Biochemist: What is the target, and where does the binder sit on it?

Structural biologist: It is a DUF222 domain-containing protein from Actinomycetes, possibly just one domain. Our nanobody sits on a helical surface of mixed charged and hydrophobic residues, and on the neighbouring C-terminal tail. All structures and binding changes here are computed, and none is measured.

Biochemist: Here are the sequences, numbered sequentially along each chain, without antibody numbering.

Target: MDEIDGAAFFGAVLRAVACTRNHNEDRAEYAAGVLAPAARIREFETELGGRTPTRSEAEQVLSWLDTILRTKRTPDEEREHHTGYIARVSGLSLVRADVAA

Starting nanobody: QVQLQESGGGLVQAGGSLRLSCTVSGRTSGIKLMGWFRQAAGKGREFVAAMDWGYVVTYHTDSVKGRFTISKDSAKNTMYLQMNSLKPEDTAVYYCAHSERLLPFDNPERYINWGQGTQVTVSS

Predicted structure:
């Protein structure tokens, strides 16, 4: 089983956020649905400081992504396409994550 | 420098509910995650739930699936754990803690300051 390539992993996570944008979004929806998640992805990367994420860390980020896509109301098939692909190629499982009440 | 104080524990019958509070004070600007852990008699501390303090995502352990909800009131610097459908297995001392890191959410070694704990006892 191959080691996770951190740059490729975070690149795929960022692409999933960007590719699931609402075609009819206004400026506020773009900021909330793309810019804010992108900034958090950068923060995850910064915390790692260039090292490869552990399996646990990568599973957390992937589960965070799945939750964000549910918050954006991304259709289930599209969400599963992005998160499922990353999970399969990286050998990851989702952890339990939700949106804060 | 960060002070944490839990409250809201007590004795409750199985199936009942409790809401725990964790008041956060001091130098809070570095907080990335806030978490709830629990420790049953004779066992180690177990992760329960955590929240990204500056964002919308929360995490939780499988055993509290659909029963516990973590939330916050930012104006009061207070985190909550709403515990519904309580089971005798939930009996433990519950601790809140904070981390200055986002990853991983469930490792107690990443949490810096801890409250003194609040006892939750669920009778059958």
């Amino acid at each position: 089983m191959d080691e996770i390539d951190g740059a490729a992993f975070f690149g795929a996570v960022l692409r999933a956020v960007a590719c699931t944008r609402n075609h009819n979004e206004d400026r506020a929806e773009y900021a909330a649905g793309v810019l804010a998640p992108a900034a958090r992805i950068r923060e995850f990367e910064t915390e790692l400081g260039g090292r490869t994420p552990t399996r646990s860390e990568a599973e957390q980020v992937l589960s965070w992504l799945d939750t964000i896509l549910r918050t954006k109301r991304t259709p289930d098939e599209e969400r599963e396409h992005h998160t499922g692909y990353i999970a399969r190629v990286s050998g990851l499982s989702l952890v339990r994550a939700d949106v804060a009440a | 420098q960060v002070q944490l104080q839990e409250s809201g524990g007590g004795l409750v019958q199985a199936g009942g509910s409790l809401r725990l509070s964790c008041t956060v004070s001091g130098r809070t600007s570095g907080i990335k995650l806030m978490g709830w852990f629990r420790q049953a008699a004779g066992k180690g501390r177990e992760f329960v739930a955590a929240m990204d303090w500056g964002y919308v995502v929360t995490y939780h352990t499988d055993s509290v699936k659909g029963r516990f909800t973590i939330s916050k009131d930012s104006a009061k610097n207070t985190m909550y754990l709403q515990m519904n459908s309580l089971k005798p297995e939930d009996t433990a001392v519950y601790y809140c803690a904070h981390s200055e890191r986002l990853l991983p959410f469930d490792n107690p070694e990443r949490y810096i300051n801890w409250g003194q704990g609040t006892q939750v006892t669920v009778s059958s």

The first candidate is Y59W, in the binder's CDR2. What happens?

Structural biologist: Predicted binding is about the same. Tyr59 rests against the target's Gln60 and Ala97. Tryptophan keeps both, reaches Trp64 and hydrogen-bonds to Ser63, but the binder's His60 loses its backbone bond to the target's Arg96. Gains and losses may cancel, and we keep the starting design.

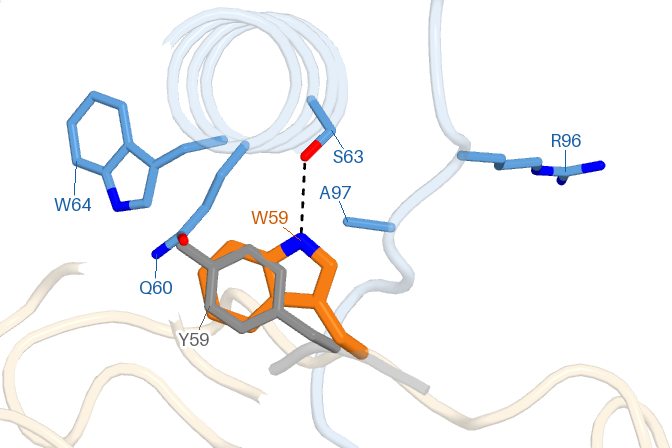
Y59W beside Gln60, Ser63 and Trp64, with the old side chain gray, the new one orange and target residues blue. Dashes in these pictures mark polar contacts in a single prediction; the text follows the consensus of the predictions, so the two can differ.

Biochemist: What about L102K, in CDR3?

Structural biologist: It ranks far lower. Leu102 lies against the target's Arg40, Phe44 and Glu47, while its backbone bonds to Glu47 and Gln60. Lysine yields no reliable pose, perhaps because its charge is unwelcome beside an arginine and an aromatic ring.

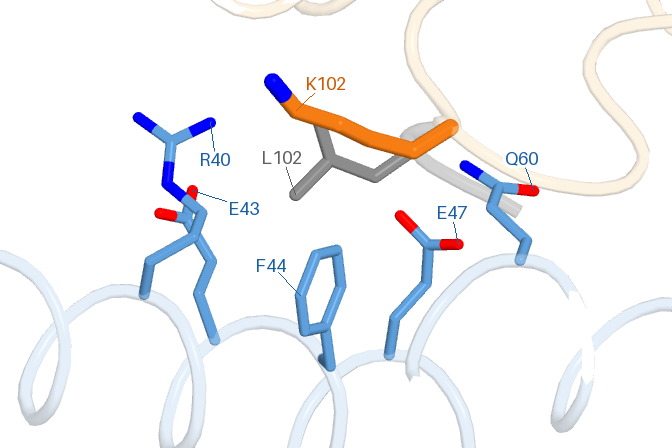
L102K overlaid on the earlier pose, near the target's Arg40, Phe44 and Glu47.

Biochemist: And K32L, in CDR1?

Structural biologist: Predicted affinity falls sharply. Lys32 forms a salt bridge with the target's Glu43, which leucine cannot do. The complex becomes uncertain, suggesting that this charge pair helps position the nanobody.

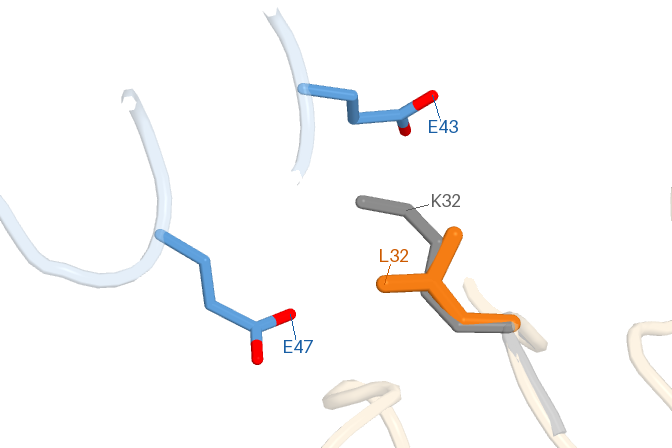
K32L overlaid on the earlier pose, with the target's Glu43 and Glu47.

Biochemist: How does Y59S fare?

Structural biologist: It is expected to be a much weaker binder. Serine gives up the ring's contacts with the target's Gln60 and Ala97 and only grazes Thr67. The nanobody shifts, and its Val56 and Thr58 lose their backbone bonds to Ala100 and Asp98 in the target's tail. The ring probably supports that pairing.

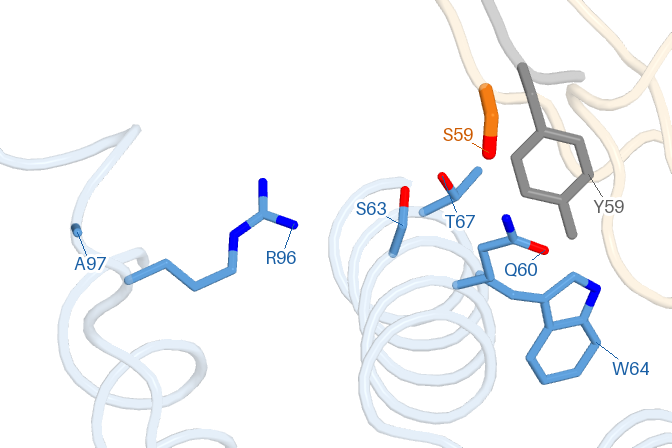
Y59S with the target's Gln60, Thr67 and Ala97.

Biochemist: Next are D52S, Y55G and T58R together, all in CDR2.

Structural biologist: Predicted binding is far weaker, with no dependable pose. Originally, Asp52 pairs with the target's Arg40, Tyr55 covers Trp64 and Ile68, and Thr58 bonds to Asp98. The candidate removes a negative charge and a ring while adding a long positive side chain, so no single mutation can be blamed.

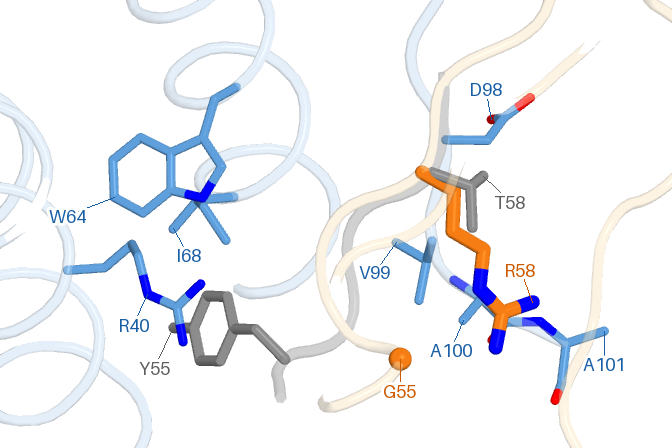
T58R and Y55G overlaid on the earlier pose, near the target's Trp64, Ile68 and Asp98.

Biochemist: What does D52E do?

Structural biologist: Predicted affinity rises. Glutamate preserves the salt bridge to the target's Arg40 and adds a hydrogen bond to Trp64. Its extra methylene plausibly lets the carboxylate reach both partners. This becomes the best design so far.

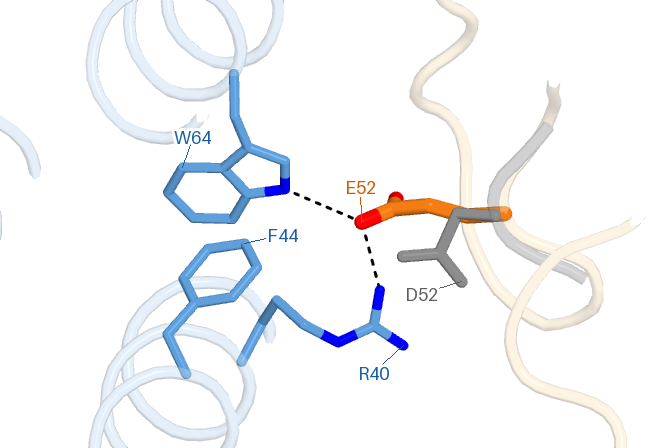
D52E with the target's Arg40, Phe44 and Trp64.

Biochemist: On that design, what about L102I?

Structural biologist: The candidate ranks much lower. Isoleucine keeps the backbone bonds and still meets the target's Arg40 and Phe44, but loses leucine's contact with Glu43. The binder's Glu52 also loses its bond to Trp64. Isoleucine branches closer to the backbone, so shape seems to matter as well as hydrophobicity.

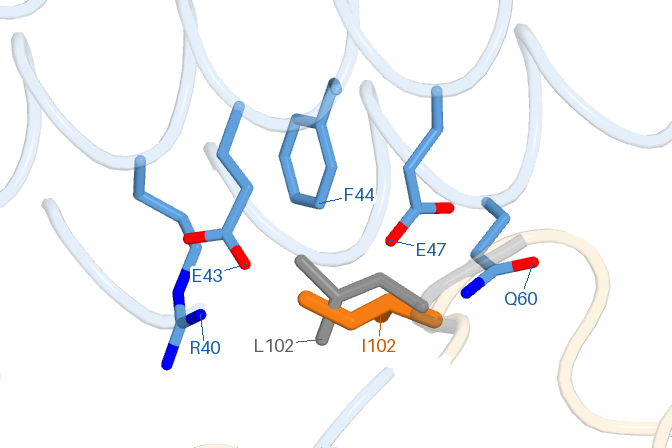
L102I among the target's Arg40, Glu43 and Phe44.

Biochemist: And V56I in CDR2, with R101I and F105Y in CDR3?

Structural biologist: Predicted affinity drops steeply, and the nanobody cannot be placed with confidence. Beforehand, Val56 just brushes the target's Ile68 and Thr71, Arg101 lies against Glu47, and Phe105 contacts Gln60. Removing a positive charge near Glu47 could hurt, but the mutations' effects cannot be separated.

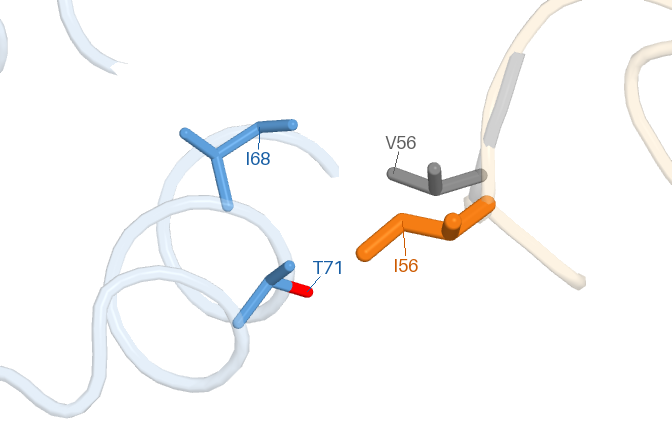
V56I overlaid on the earlier pose, beside the target's Ile68 and Thr71.

Biochemist: How about V56A alone?

Structural biologist: Predicted binding is much weaker. Valine's light touch on the target's Ile68 and Thr71 gives way to no stable contact. The pose moves, and the binder's Glu52 and Tyr55 both lose the target's Trp64. Valine may help shape CDR2 despite touching so little.

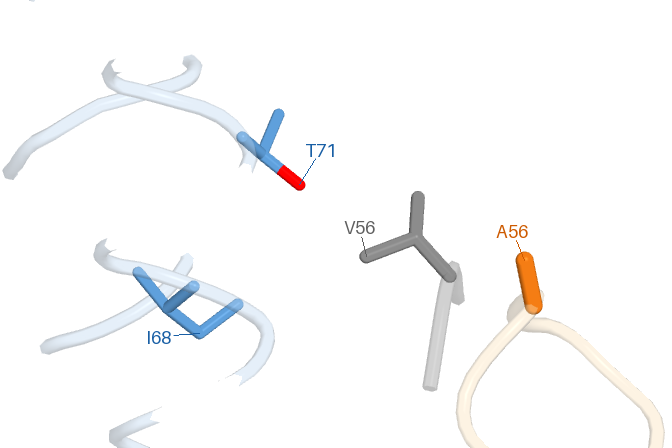
V56A with the target's Ile68 and Thr71.

Biochemist: Now Y55F, Y59F and L103R, across CDR2 and CDR3.

Structural biologist: That combination ranks far lower and gives no trustworthy pose. In the best design so far, Tyr55 spans the target's Ala36, Arg40, Trp64 and Ile68, Tyr59 meets Gln60, and Leu103 sits against Phe44, Leu48 and Gln60. Arginine could suit that largely hydrophobic spot poorly, though the two lost hydroxyls may also matter.

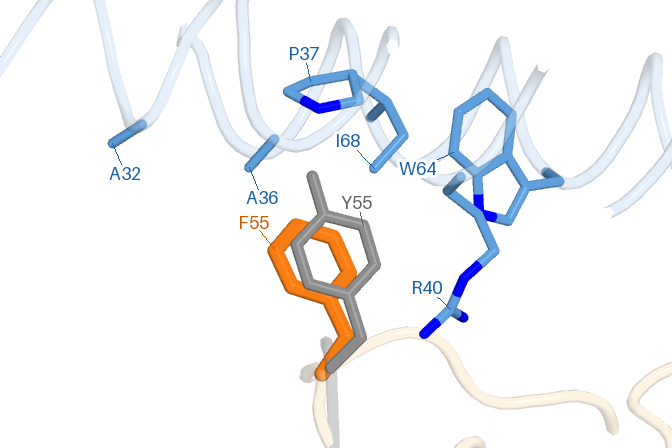
Y55F overlaid on the earlier pose, near the target's Ala36, Arg40, Trp64 and Ile68.

Biochemist: What about T58S in CDR2, with P104G and F105Y in CDR3?

Structural biologist: This is expected to be a stronger binder. In the D52E design, Thr58 only skims the target's Ala97, whereas Ser58 bonds to the Asp98 backbone and touches Ala100, as threonine does in the starting design. The binder's Met51 and Ser71 also reach the tail.

Pro104 hardly meets the target's Glu57 and Gln60, while Gly104 makes a backbone bond to Gln60. Tyr105 stays against Gln60 without phenylalanine's backbone bond. Glycine's flexibility and free amide hydrogen may help, but credit belongs to the set. All three mutations join D52E in the best design so far.

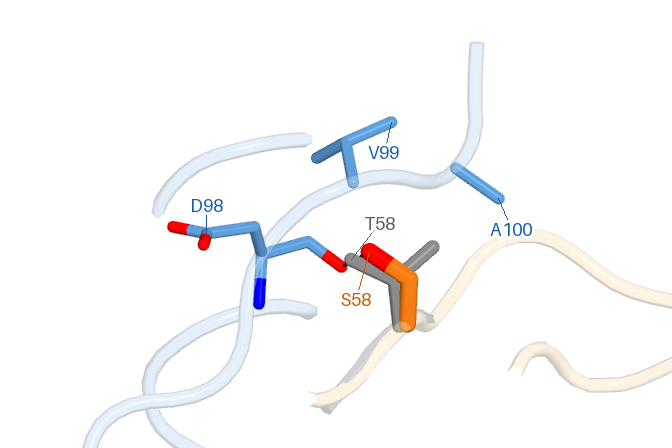
T58S beside the target's Asp98, Val99 and Ala100.

Biochemist: From there, how does Y59D fare?

Structural biologist: Predicted affinity falls a long way. Tyr59 now hydrogen-bonds to the target's Gln60 and lies against both it and Ala97. With aspartate, no convincing pose emerges. Like serine, it probably offers too little surface to replace the ring.

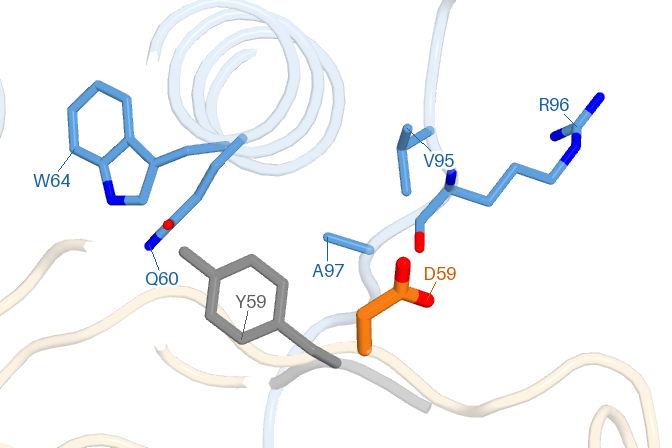
Y59D overlaid on the earlier pose, near the target's Gln60, Trp64 and Ala97.

Biochemist: And Y59W in this background?

Structural biologist: Predicted binding is stronger. Tryptophan retains the contacts with the target's Gln60 and Ala97, trading the hydrogen bond to Gln60 for one to Ser63. The binder's His60 gains a bond to Asp98, although Met51 leaves Ala100. This mutation is neutral in the starting design, so its value appears to depend on its surroundings. We carry it into the best design so far.

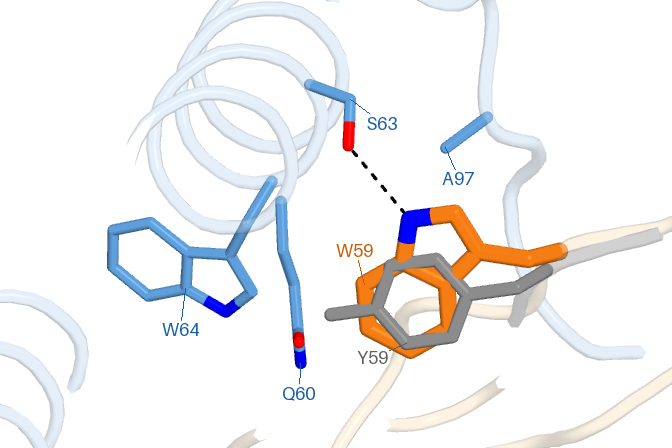
Y59W with the target's Gln60, Ser63, Trp64 and Ala97.

Biochemist: What does L103N do?

Structural biologist: It is expected to be a far weaker binder, and its placement is uncertain. Leu103 nestles against the target's Phe44, Glu47, Leu48 and Glu57, with a backbone bond to Glu47. Asparagine is similar in size but polar, so it likely makes a poor partner for Phe44 and Leu48.

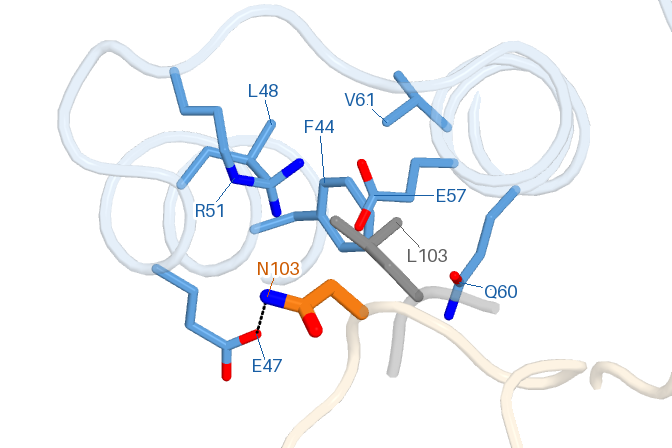
L103N near the target's Phe44, Glu47, Leu48 and Glu57.

Biochemist: And Y55L, L102G and L103T together?

Structural biologist: They rank much lower, without a credible pose. Tyr55 covers the target's Ala36, Pro37, Arg40, Trp64 and Ile68, and both leucines press on Phe44. All three replacements are smaller, so lost packing is a reasonable explanation, though each one's share is unknown.

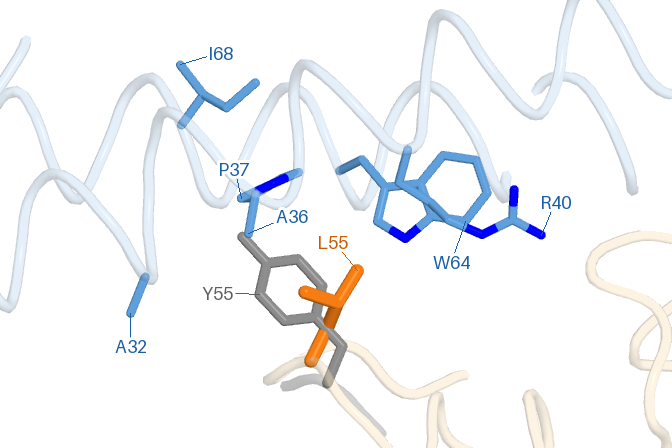
Y55L near the target's Ala36, Pro37, Arg40, Trp64 and Ile68.

Biochemist: How about Y55F, L102F and Y105L?

Structural biologist: Predicted binding is far weaker. Yet Phe55 and Phe102 keep their predecessors' partners, Leu105 stays on the target's Gln60 and adds a backbone bond, and the binder's Trp59 reaches Trp64. The contacts do not explain this result.

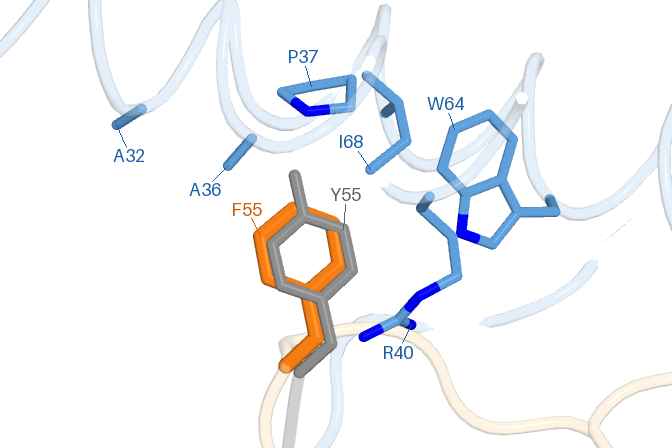
Y55F among the target's Ala36, Pro37, Arg40, Trp64 and Ile68.

Biochemist: What happens with V56G?

Structural biologist: Predicted affinity falls. Glycine retains the backbone bond that valine makes to the target's Ala100 in this design. The binder's Met51, Tyr55 and Trp59 gain contacts, but Ser58, His60 and Lys65 lose interactions with the tail's Ala100, Asp98 and Arg96, respectively. As with alanine, the effects spread, suggesting that valine steadies CDR2.

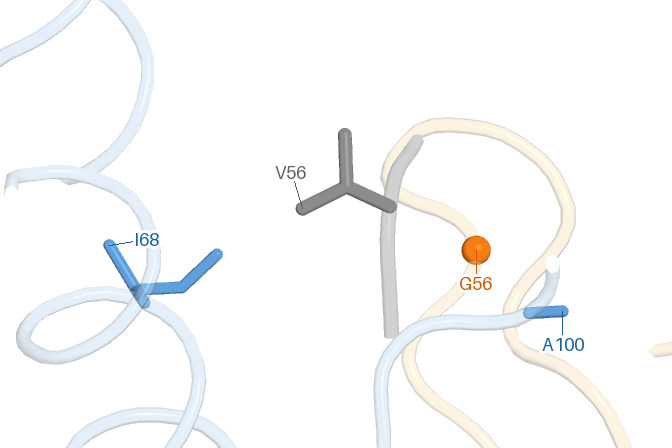
V56G with the target's Ile68 and Ala100.

Biochemist: Which design comes out best overall?

Structural biologist: The one carrying D52E, T58S, Y59W, P104G and F105Y. It is expected to be a much stronger binder than the start, and its interface is predicted with confidence.

Final nanobody: QVQLQESGGGLVQAGGSLRLSCTVSGRTSGIKLMGWFRQAAGKGREFVAAMEWGYVVSWHTDSVKGRFTISKDSAKNTMYLQMNSLKPEDTAVYYCAHSERLLGYDNPERYINWGQGTQVTVSS

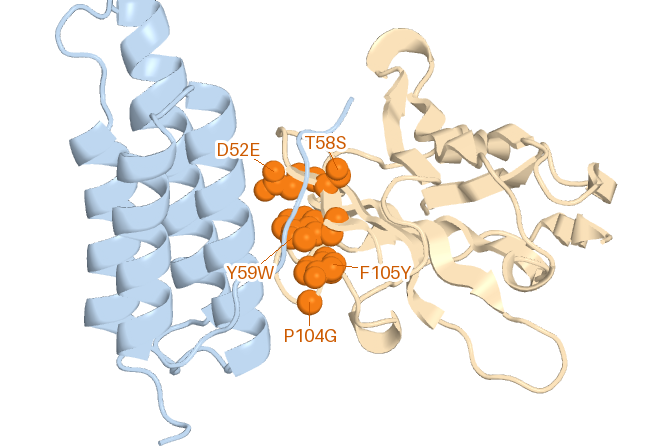
The whole final complex, with the target pale blue, the binder pale orange and side chains that differ from the start as orange spheres.

Biochemist: So what does this target want from a binder?

Structural biologist: The predictions favor hydrophobic packing flanked by matched charges. On the binder, that means leucines at 102 and 103 against the target's Phe44, lysine at 32 for Glu43, and glutamate at 52 to reach both Arg40 and Trp64. Tyr55 covers the patch around Trp64 and Ile68, though it is never changed alone.

They also favor a large aromatic residue at 59, best of all tryptophan in the final background, and a CDR2 backbone paired with the target's tail. Valine suits position 56, and Ser58, Gly104 and Tyr105 are supported as a group.

The changes to avoid are removing the charge at 32, shrinking 56 or 59, putting polar or charged side chains at 102 or 103, and assuming that isoleucine can stand in for Leu102.